# Mutating a minibinder against a major capsid protein

A glutamate on a helix of the target, the major capsid protein, lay among side chains from two helices of a 69-residue minibinder, offering both a negative charge and a short carbon stem to pack against.

Target sequence: MANTFYTAEQVAKVAVAMATQDSFLGALVNRNFENDLLGGGGKGRTVNVRVPSALIARSRGIDDVTTNIVLDSLTETTVPVSLGEHIYNAVGLSEGDLTLNLEDFSKQVLAPQVDAVVESVEDEVAKALKSITLDTSIKWSDADPVKTFTAIRKELRKRGVPATNLNVVVGTDVYAALLDAKAITDASESGSTAALRDANVGKVRGFNIVESTRVDDGEIVAFHRDAFTLAVRAPIVPAGASFGQSISGGGYSLRYLRDYDVTKTIDRSMVSTFAGVAAMPLYKIERDHTAKTASVVEVPGGAALRMSISDAEPA

Starting binder: SSPIEQMRFMEPYLPALSPEEQAQFFVEKYRQITEDDKFEWLEVLKIVLGKLSPEDREKLLEKMRELMQ

All structures and effects described here came from a structural model and remain unverified predictions.

That glutamate was target E103. Binder Q6, M10 and F25 rested against it, K29 formed a salt bridge with it, and E28 brought a like charge close. Nearby, binder F9 and Y13 covered a hydrophobic patch comprising target V14, A17 and M18, while binder L17 and E21 met target Q10 and K13. Each round mutated the best binder so far, called the working design.

## Round 1: D36E and K46E

After D36E and K46E, predicted affinity was far lower. Both sat in binder helix 3 without steady target contacts, so the interface did not explain why the variant could no longer be placed confidently. The first mutation lengthened an acid and the second reversed a charge, which may have disturbed the binder itself.

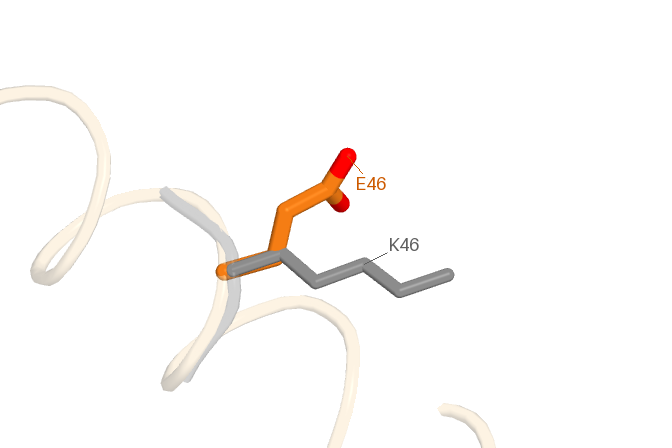
Binder K46E, with the old side chain gray and the new one orange; target residues, blue in close-ups, are too distant to appear. These views use one predicted model apiece and draw its polar contacts as dashes; the text goes by what most predictions agree on, which may be fewer bonds.

## Round 2: Y13A and K29Y

With Y13A and K29Y engineered in, the target was predicted to find the binder a far looser partner. Y13, in binder helix 1, had covered target V14, A17 and M18, while K29, in helix 2, had paired with target E103. No reliable pose emerged. Losing either the aromatic surface or the salt bridge could have been responsible.

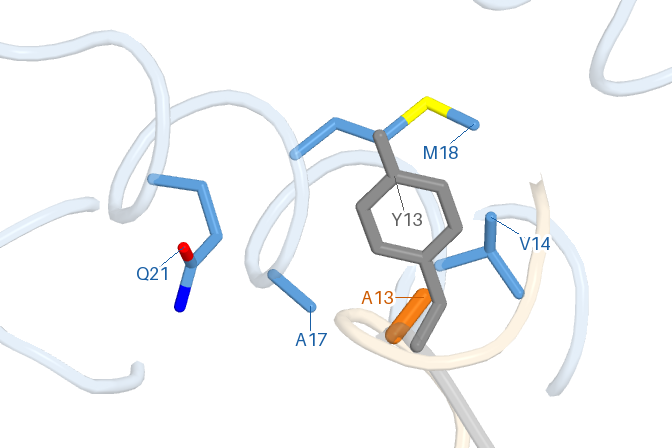
Binder Y13A beside target V14, A17, M18 and Q21.

## Round 3: Q6M and K46E

With Q6M and K46E, the binder ranked far below the working design in predicted binding. Q6, in helix 1, had touched target E103 and D104 and hydrogen-bonded to the latter, a bond methionine could not reproduce. The variant's placement was uncertain. K46E had now appeared in two setbacks, which cast suspicion on it without isolating it.

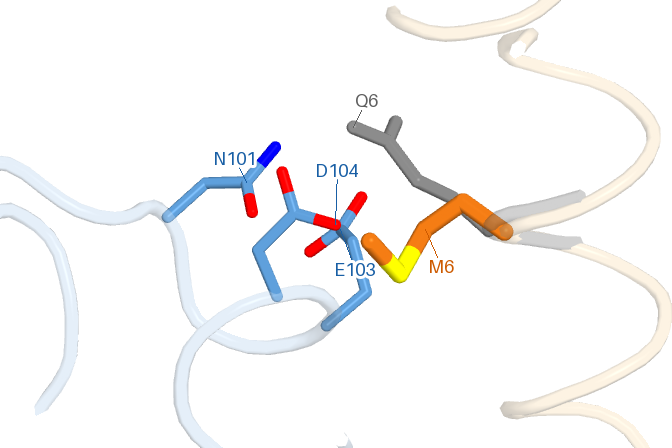
Binder Q6M near target N101, E103 and D104.

## Round 4: Y13L and S18A

Mutated by Y13L and S18A, the binder was expected to bind far less strongly, and it lacked a dependable pose. Leucine was hydrophobic too, but perhaps could not span target V14, A17 and M18 as the tyrosine ring had. Binder S18, in a loop, had only grazed target K13, although its hydroxyl might have supported the local fold.

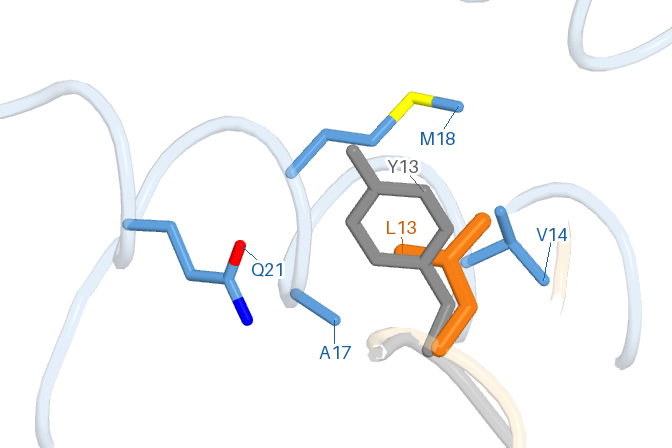
Binder Y13L with target V14, A17, M18 and Q21.

## Round 5: F9R and A16K

One would have expected the F9R and A16K variant to bind far more weakly than the working design. In binder helix 1, F9 had lain against target M18, S106 and K107, and A16 had brushed target K13 and A17. The new contacts could not be resolved. Both mutations put positive charge near a target lysine, making repulsion a plausible cause, along with lost ring packing.

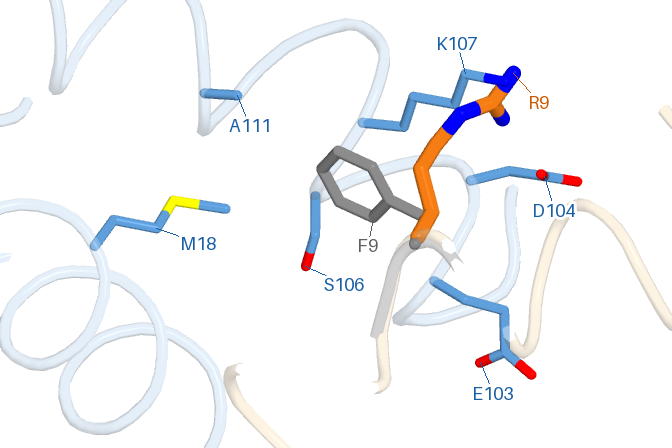
Binder F9R among target residues including M18, S106 and K107.

## Round 6: F39K and W41Y

After F39K and W41Y, computed affinity was higher, and both were carried into the working design. Neither helix 3 position made steady target contact before or after, and binder Q6 even lost its packing against target D104, though it kept the hydrogen bond. The contacts therefore did not explain the gain. Reducing hydrophobic bulk may have suited the binder's own fold.

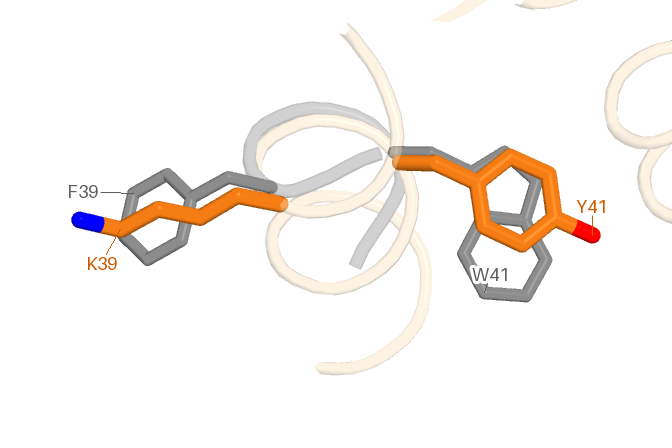
Binder F39K and W41Y, with no target residue near enough to draw.

## Round 7: F9N and A16W

With F9N and A16W built in, the target was predicted to find the binder a looser partner. Binder N9 kept contact with target K107 but lost M18 and S106. Where binder A16 had rested on target K13, tryptophan reached target V16, A17, T20 and G249. This broader contact at the edge may have failed to repay the loss of phenylalanine, or carried a cost of its own.

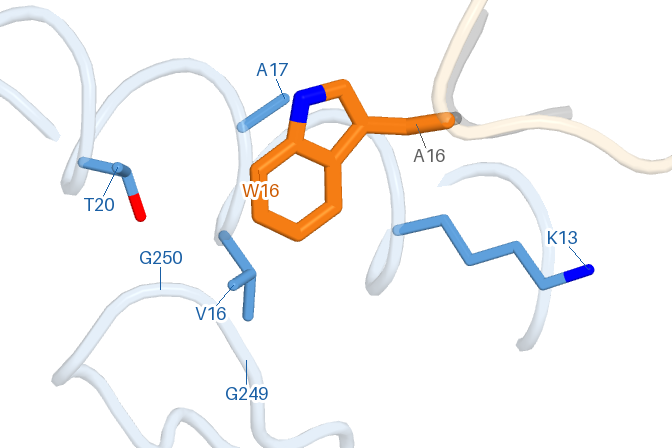
Binder A16W beside target K13, V16, A17, T20, G249 and G250.

## Round 8: L17I and Q32S

With L17I and Q32S, predicted binding fell far below that of the working design, and no trustworthy pose remained. Binder L17, in the loop after helix 1, had nestled against target Q10 and K13, whereas Q32, in helix 2, had scarcely reached target M1. Isoleucine branches closer to the backbone and may have fitted the loop poorly, but its effect was not isolated.

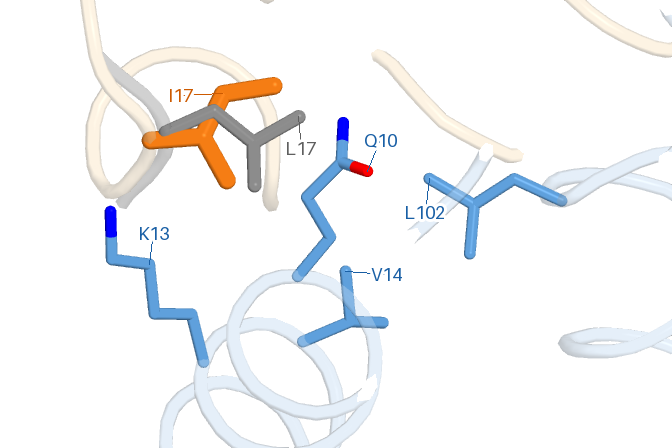
Binder L17I near target Q10, K13, V14 and L102.

## Round 9: P12R and A16L

Carrying P12R and A16L, the binder was predicted to hold the target far less strongly. In helix 1, P12 had skimmed target Q21 and A16 had contacted target K13. The variant could not be positioned with confidence. Larger side chains may have crowded this edge, or replacing proline may have reshaped the helix.

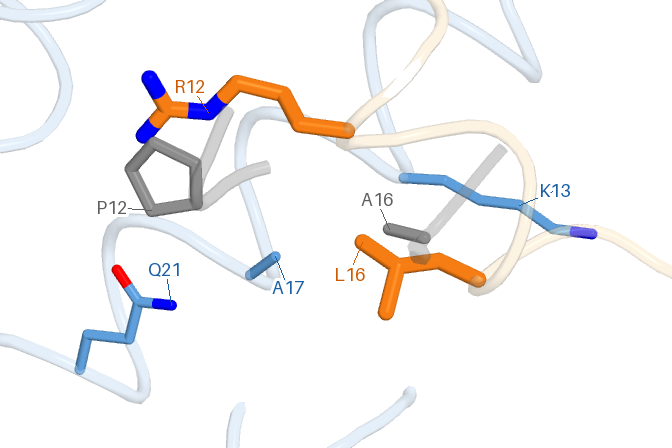
Binder A16L and P12R with target K13, A17 and Q21.

## Round 10: P12L and E21Y

The P12L and E21Y variant was expected to bind far more weakly than the working design, and its pose was uncertain. Binder E21, in helix 2, had leaned on target Q10 and formed a salt bridge with target K13, which neutral tyrosine could not maintain. The binder's proline near target Q21 was also replaced again, leaving two possible causes.

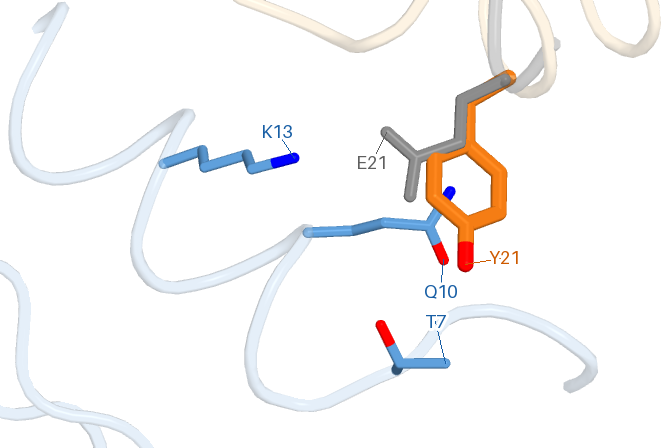
Binder E21Y beside target T7, Q10 and K13.

## Round 11: F9Y and A16L

After F9Y and A16L, modelled affinity was far lower, with no convincing placement. Tyrosine added a hydroxyl to the ring that had met target M18, S106 and K107, and burying such a group without a partner can be costly. However, A16L, next to target K13, had also featured in round 9 and could equally have been responsible.

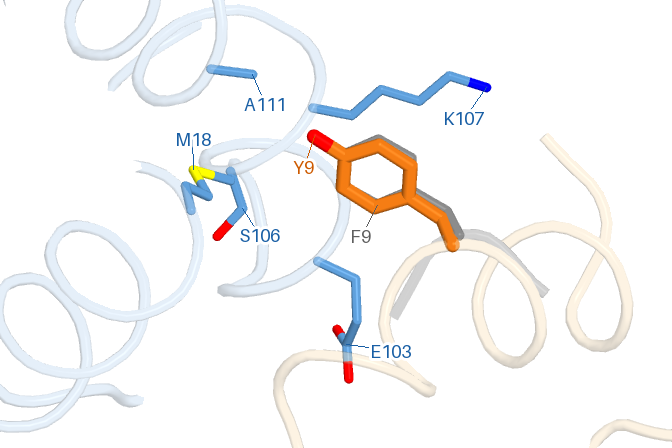
Binder F9Y among target M18, E103, S106, K107 and A111.

## Round 12: S18T and Q32E

With S18T and Q32E introduced, the target was predicted to find the binder an essentially unchanged partner, and neither mutation was kept. Before and after, binder position 18 only grazed target K13, as position 32 did target M1. These peripheral sites apparently tolerated side chains of similar shape.

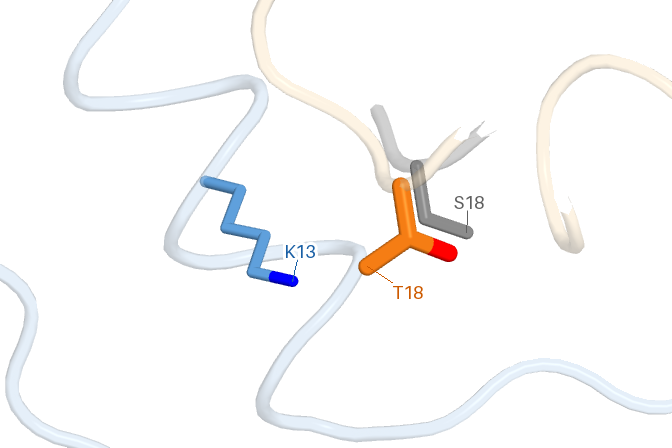
Binder S18T next to target K13.

## Round 13: M10H and P12S

With M10H and P12S, the binder ranked far below the working design in computed binding and had no reliable pose. M10, in helix 1, had fitted against target V14, L102 and E103. A rigid, polar histidine may have suited that largely greasy spot less well than flexible methionine. The simultaneous loss of binder P12, near target Q21, again blurred the cause.

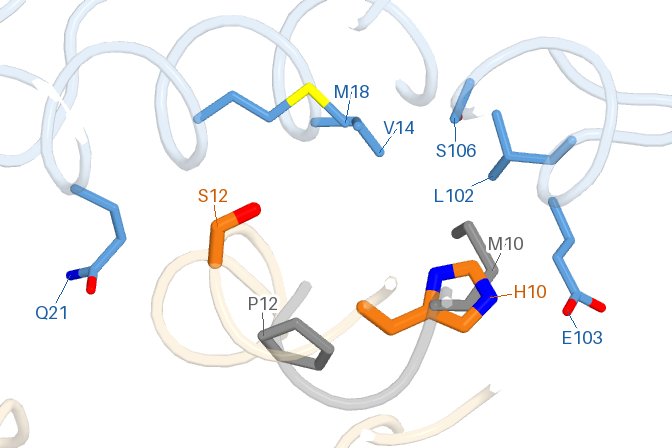
Binder M10H and P12S with target residues including V14, Q21, L102 and E103.

## Round 14: Q6M and I47K

Mutated by Q6M and I47K, the binder was predicted to bind more strongly, and both joined the working design. Binder M6 gave up glutamine's hydrogen bond to target D104 but extended its packing from target E103 to D104 and K107. Position 47, in helix 3, made no steady target contact in either form. Elsewhere, binder S1 lost its hydrogen bond to target D104, binder M10 left target L102, and binder E28 again lay near target E103.

Methionine may have helped by lying along the carbon stems of charged side chains, although I47K could also have contributed. Q6M had fared very differently in round 3, which deepened suspicion of K46E, but the working design had changed in between.

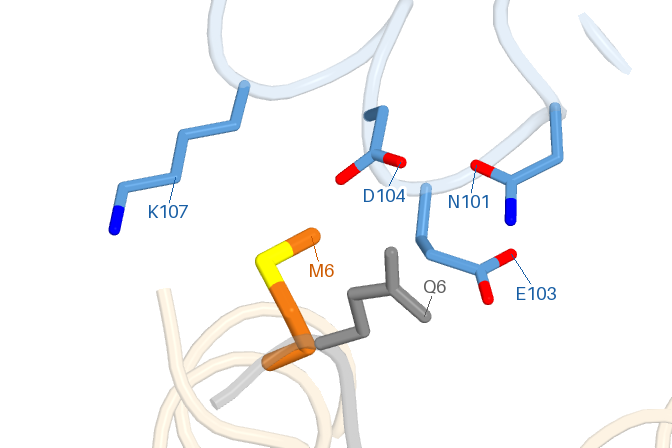
Binder Q6M beside target N101, E103, D104 and K107.

## Round 15: Y13M and K29L

One would have expected the Y13M and K29L variant to bind far more weakly than the working design. Binder Y13 had by now covered target Q21 as well as V14, A17 and M18, and binder K29 still paired with target E103. As in round 2, removing both ring and charge left no credible pose, suggesting that hydrophobic substitutes could not replace the pair.

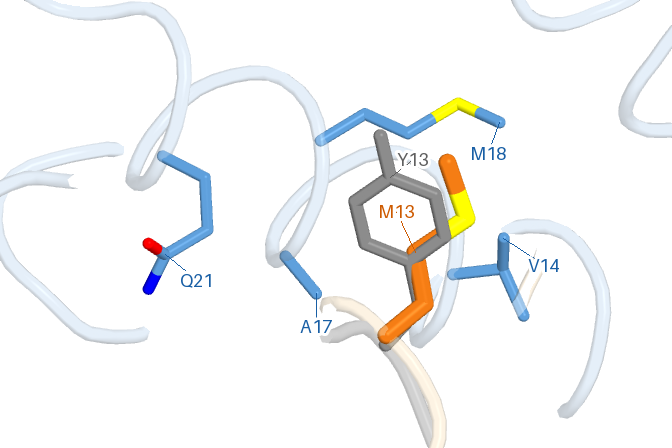
Binder Y13M with target V14, A17, M18 and Q21.

## Round 16: M10A and E21D

After M10A and E21D, predicted affinity was far lower, and the binder's position was unresolved. Binder M10 had rested on target E103, and binder E21 on target Q10. Both mutations shortened a side chain without changing its charge, so lost reach was a plausible explanation.

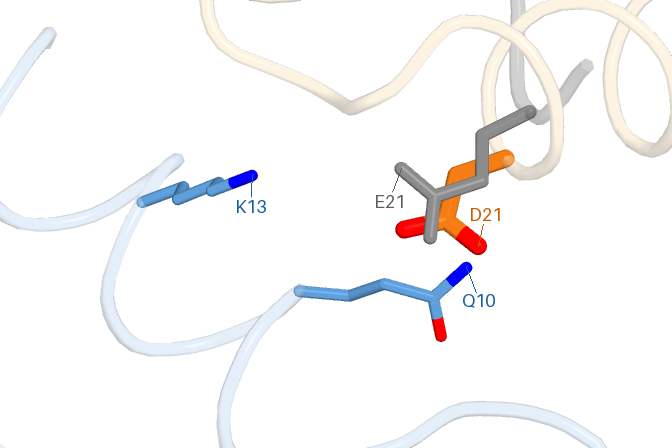
Binder E21D near target Q10 and K13.

## The final design: Q6M, F39K, W41Y and I47K

The round 14 design was the best overall, with a confidently modelled interface and far better predicted binding than the start.

Final binder: SSPIEMMRFMEPYLPALSPEEQAQFFVEKYRQITEDDKKEYLEVLKKVLGKLSPEDREKLLEKMRELMQ

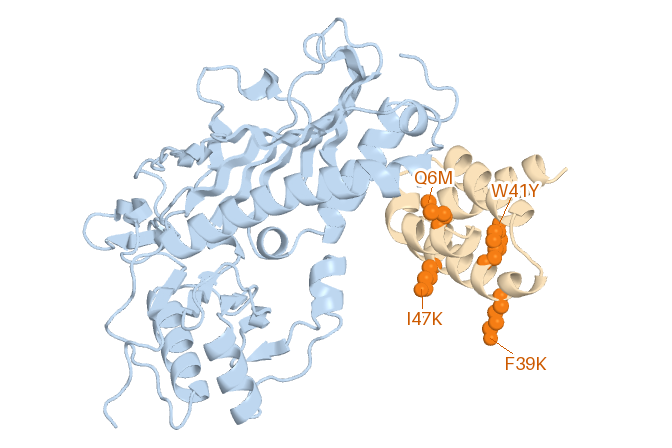
The final complex, with the target pale blue, the binder pale orange and side chains that differ from the start as orange spheres.

## What this target wanted

The predictions favored keeping aromatic F9 and Y13 over the target's hydrophobic V14, A17 and M18. Around target E103, they favored flexible methionines at binder positions 6 and 10 and a positive charge at 29, alongside F25, which was never varied. Facing target Q10 and K13, they favored retaining leucine at 17 and the long acidic side chain at 21. Away from the interface, both gains included swapping a hydrophobic helix 3 residue for lysine.

The predictions disfavored variants that shrank the main contact residues, made positions 9 or 10 more polar, enlarged binder A16, replaced P12 or reversed the charge of K46. Because mutations always came in pairs, each single-position preference remained an inference.